Point mutations in a minibinder against a virus protein from Alphaproteobacteria

Target, a virus protein from Alphaproteobacteria: MAAIALPENLDLKAAVPLKAALLARRGAPIEIEADQVRRFGGLCLQVLLAARKAWDHDGQSFSIKGPSEAFVETTRLFGAEKALLSAEFQGAES

Starting minibinder and initial template: SMGYEDAYEAMVKTMKKAKKREAKLPLKPHVRKIIQLLLKQIGEDYKEEIEEIKEMYESGEISKKEAEEKLEQLIKDLKQGVKLAFENIKEINN

All structures and outcomes below were computed predictions, not assay measurements.

Carrying L37Y, the binder probably bound more weakly than the template. L37, in binder helix 2, had rested against target L77 and F78, whereas the variant could not be placed reliably. The tyrosine ring may have been too bulky for this hydrophobic patch.

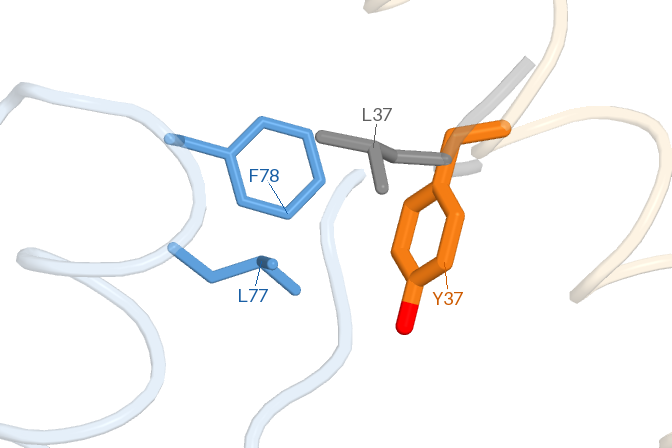
L37Y near target L77 and F78, with the old side chain gray, the new one orange and target residues blue. Each close-up shows one of several predicted models, with close polar atoms joined by dashes; the description keeps to bonds found in a majority of the models.

The E52L variant's affinity was estimated to be close to the template's. In helix 2, E52 had made no consistent target contact, and leucine only grazed target K13, apparently burying little surface.

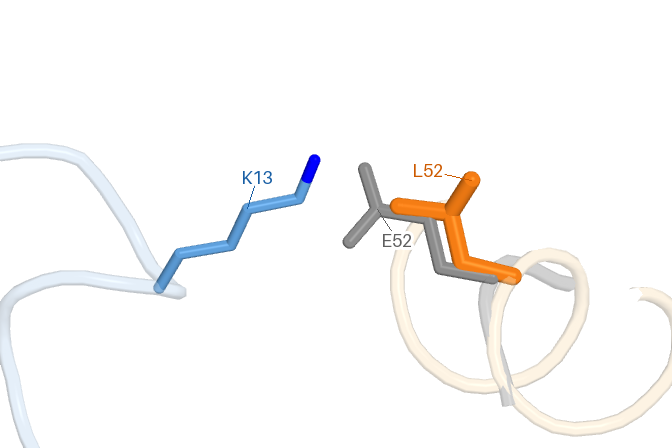
E52L near target K13, with the old binder laid onto the new pose.

N88P was predicted to weaken affinity. N88, in binder helix 3, had packed against target Q46, and the variant had no dependable binding pose. Proline lacks a backbone amide hydrogen and may have distorted the helix at the interface.

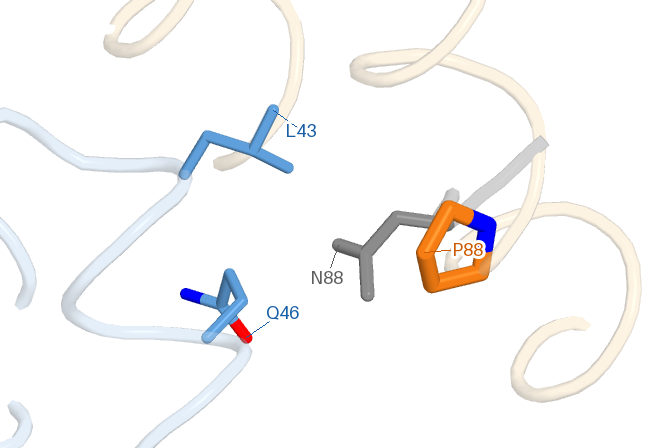
N88P laid onto the template's pose, near target L43 and Q46.

With I92S, the binder probably bound much as the template did. In helix 3, isoleucine's packing against target Q46 gave way to slight contacts with Q46 and K53. Binder Q80 reached target V16 while binder I34 left target F78, so gains and losses may have balanced.

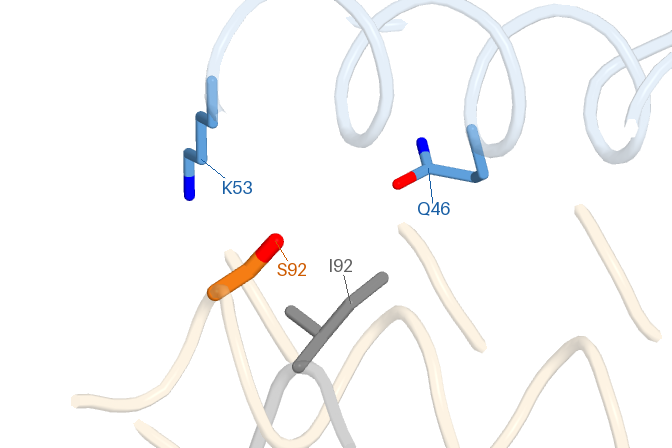
I92S near target Q46 and K53.

The L38E variant's affinity was estimated to be lower than the template's. L38, in helix 2, had sat against target G42, L43 and F78, and no reliable pose emerged with glutamate. Burying a charge against this nonpolar surface was probably costly.

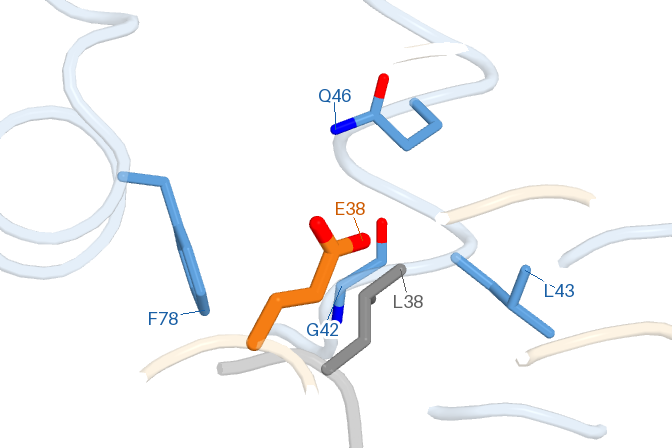
L38E near target G42, L43, Q46 and F78.

L38H was also predicted to weaken affinity. Replacing the same leucine contacts again left the binder's placement uncertain. Histidine is mostly uncharged, which suggested that a rigid polar ring also fitted poorly here.

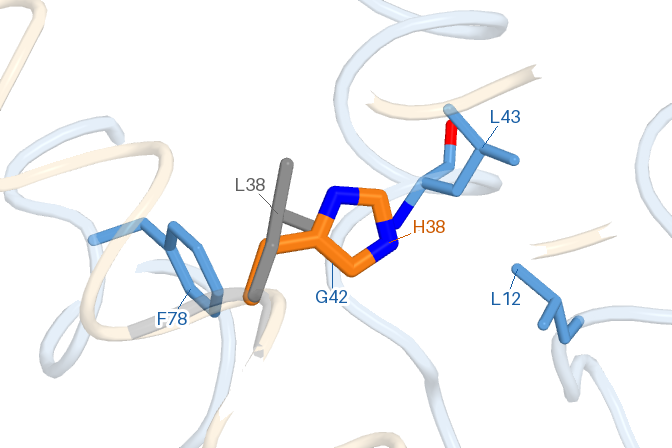
L38H laid onto the template's pose, near target L12, G42, L43 and F78.

Carrying V82L, the binder was probably no different in strength from the template. Neither side chain at this helix 3 position touched the target consistently. The pose shifted, bringing binder Y46 against target L43 and binder N88 against target L49, without evident benefit.

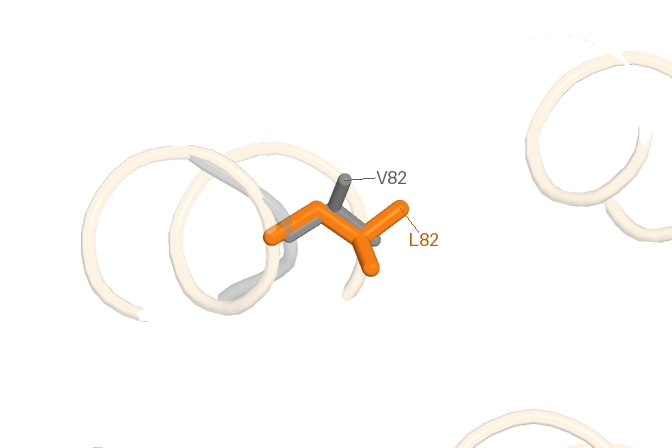
V82L, with the old binder laid onto the new pose and no target residue close enough to draw.

The L37W variant's affinity was estimated to fall below the template's. Leucine's packing against target L77 and F78 gave way to an uncertain pose. Together with L37Y, this suggested limited room for aromatic rings.

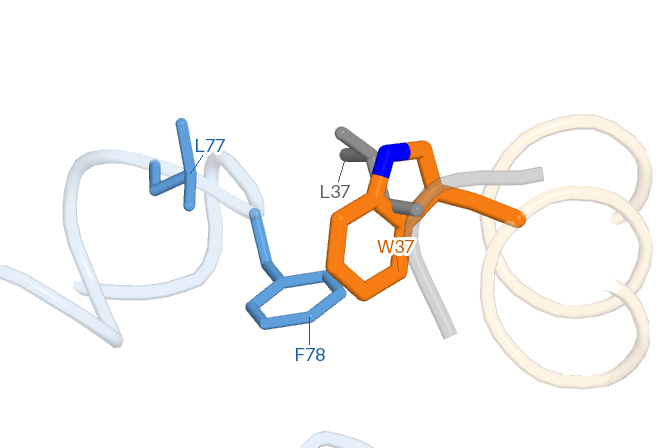
L37W near target L77 and F78.

E48P was predicted to leave affinity about unchanged. Neither residue at this helix 2 position engaged the target steadily. Binder D45 gained a salt bridge to target R39, while binder L37 lost contact with target L77. Proline was perhaps tolerated because it lay outside the contact surface.

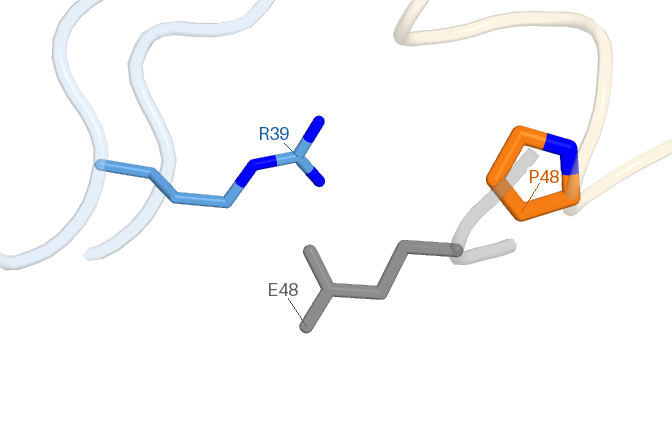
E48P with target R39.

With D77M, the binder probably bound about as well as the template. D77, in helix 3, had lacked a stable target contact, whereas methionine lay against target V16 and L43. The pose shifted and binder Y46 also met L43. The contacts did not explain why the extra packing brought no gain.

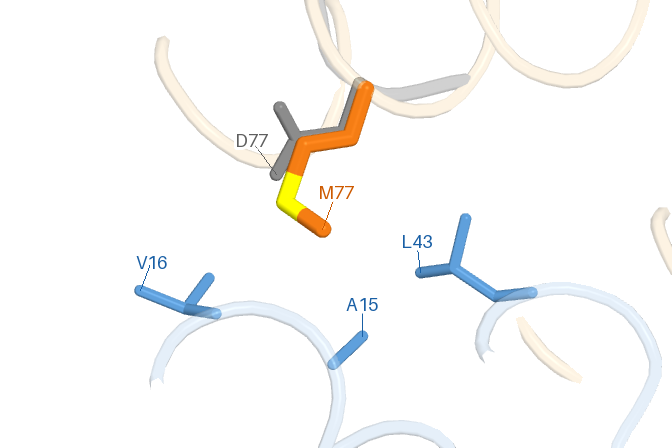
D77M near target A15, V16 and L43, with the old binder laid onto the new pose.

The G81R variant's estimated affinity was lower than the template's. G81, in helix 3, had only brushed target L43, and the variant could not be positioned with confidence. A long, charged side chain may have blocked the close approach that glycine allowed.

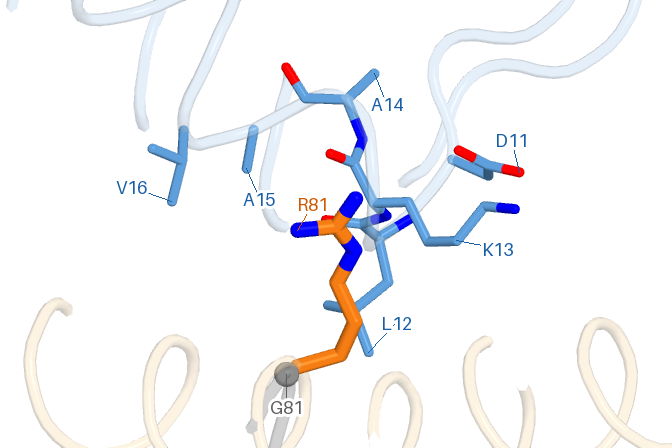
G81R laid onto the template's pose, near target residues D11 to V16.

A85S was predicted to improve affinity greatly, and the variant became the template. In helix 3, alanine had lightly touched target L43, and serine lightly touched both L43 and Q46. Binder N88 and I92 gained packing against target V47 and A50, respectively, although binder L37 left target L77 and binder K28 approached the like-charged target K53. A small hydroxyl-bearing side chain may have suited the Q46 amide and helped seat the helix.

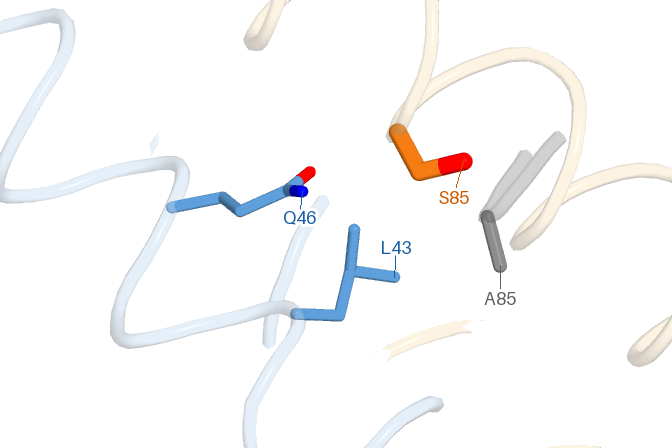
A85S near target L43 and Q46.

Carrying E91I, the binder probably bound far more strongly than the A85S template, and this mutation was also kept. Both side chains at this helix 3 position packed against target A50, so no new contact explained the gain. Isoleucine plausibly matched the alanine methyl group better and avoided the cost of stripping water from a carboxylate.

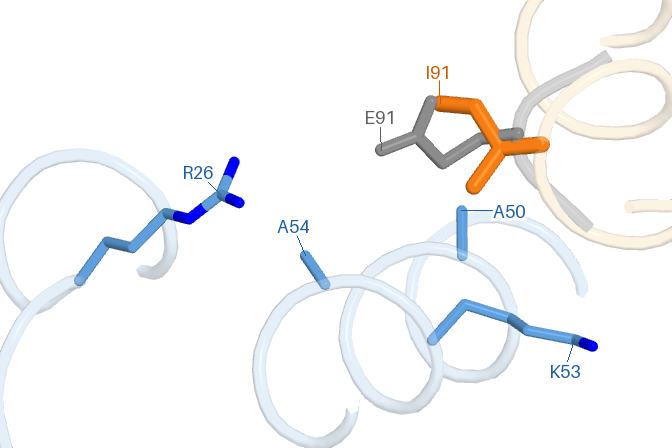
E91I near target R26, A50, K53 and A54.

The I35L variant's affinity was estimated to be near that of the doubly mutated template. Both isomers only skimmed target Q46 from helix 2, consistent with a peripheral role. Binder I89 lost its packing against Q46 at no apparent cost.

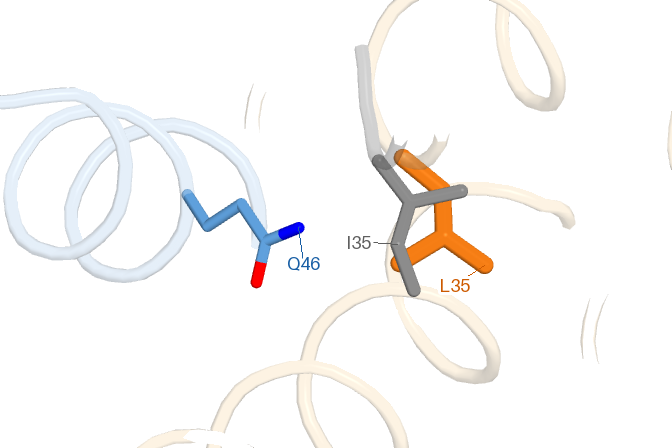
I35L near target Q46.

L38T was predicted to improve affinity and joined A85S and E91I in the template. Threonine retained the contacts that leucine by then made with target G42, L43 and Q46, and added a hydrogen bond to Q46. Binder Q41 and D45 gained packing against target G41 and L12, respectively, while binder I89 left Q46. Unlike glutamate and histidine, tested on the starting design, threonine apparently offered a polar group compact enough to fit.

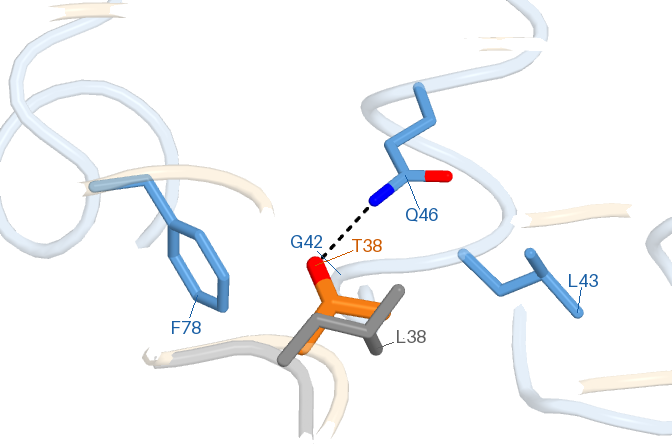
L38T near target G42, L43, Q46 and F78.

With I92Q, the binder probably bound far more weakly than the template. Isoleucine had covered target Q46, L49 and A50, whereas glutamine kept only L49, adding a hydrogen bond to its backbone. Binder T38 lost its bond to Q46, and binder N88 left target V47. New packing of binder I34 against Q46 did not compensate, nor did backbone hydrogen bonds from binder S85 and I91 to target Q46 and K53. Since serine had been tolerated earlier, hydrophobicity here may have mattered more once the contact had broadened.

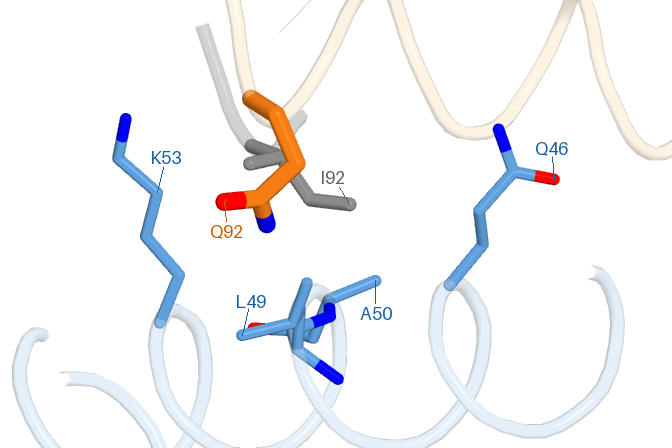
I92Q near target Q46, L49, A50 and K53.

The L37I variant's affinity was estimated to be similar to the template's. Isoleucine preserved leucine's contact with target F78, consistent with a site that accepted aliphatic side chains of this size. Binder I34 gained contacts with target Q46 and F78, while binder Q41 lost its packing against target G41.

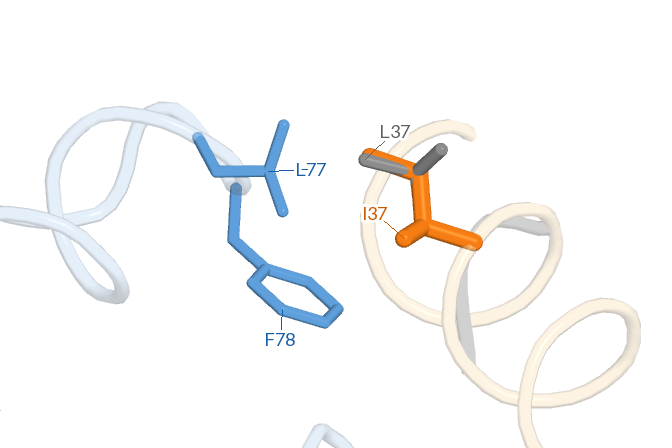
L37I near target L77 and F78.

N88A was predicted to leave affinity roughly as it was. Asparagine had contacted target Q46 and V47, and alanine retained only Q46. Binder I34 gained packing against Q46, the binder S85 backbone hydrogen-bonded to it, and binder T38 bonded to the backbone of target G42. The asparagine side chain thus seemed dispensable, supporting a backbone explanation for N88P.

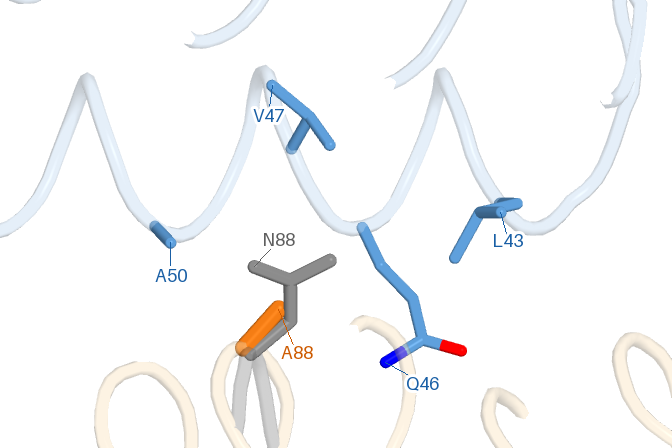
N88A near target L43, Q46, V47 and A50.

The best design combined L38T, A85S and E91I and was predicted to bind far more strongly than the start.

Its sequence: SMGYEDAYEAMVKTMKKAKKREAKLPLKPHVRKIIQLTLKQIGEDYKEEIEEIKEMYESGEISKKEAEEKLEQLIKDLKQGVKLSFENIKIINN

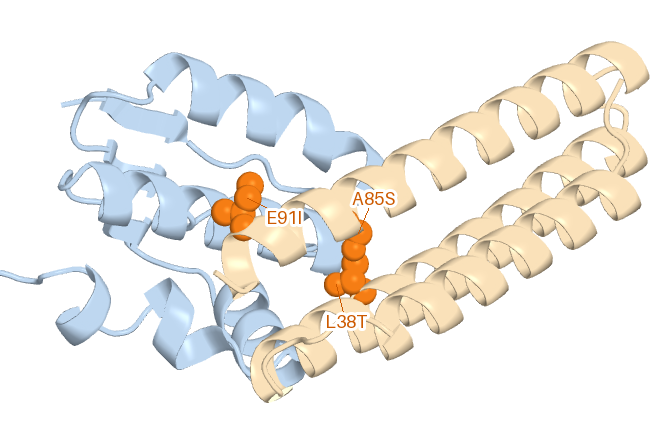
The final complex, with the target pale blue, the binder pale orange and side chains that differ from the start as orange spheres.

Overall, the predictions favored two binder helices that combined nonpolar packing with small polar partners for target Q46. In the confidently modelled final complex, binder T38 and S85 both hydrogen-bonded to that glutamine. Along helix 2, K33 and L37 met target F78, Q41 packed against target G41 and bonded to the G42 backbone, and I42, D45 and Y46 gathered at target L12. Along helix 3, L84 contacted target A15 and L43, E87 formed a salt bridge with target K19, and I91 and I92 together covered target Q46, L49, A50 and K53.

The favored binder side chains were therefore small and hydroxyl-bearing at 38 and 85, and medium-sized and aliphatic at 37, 91 and 92, with either asparagine or alanine at 88. The predictions argued against aromatic rings at 37, glutamate or histidine at 38, arginine in place of G81, proline at 88 and glutamine at 92.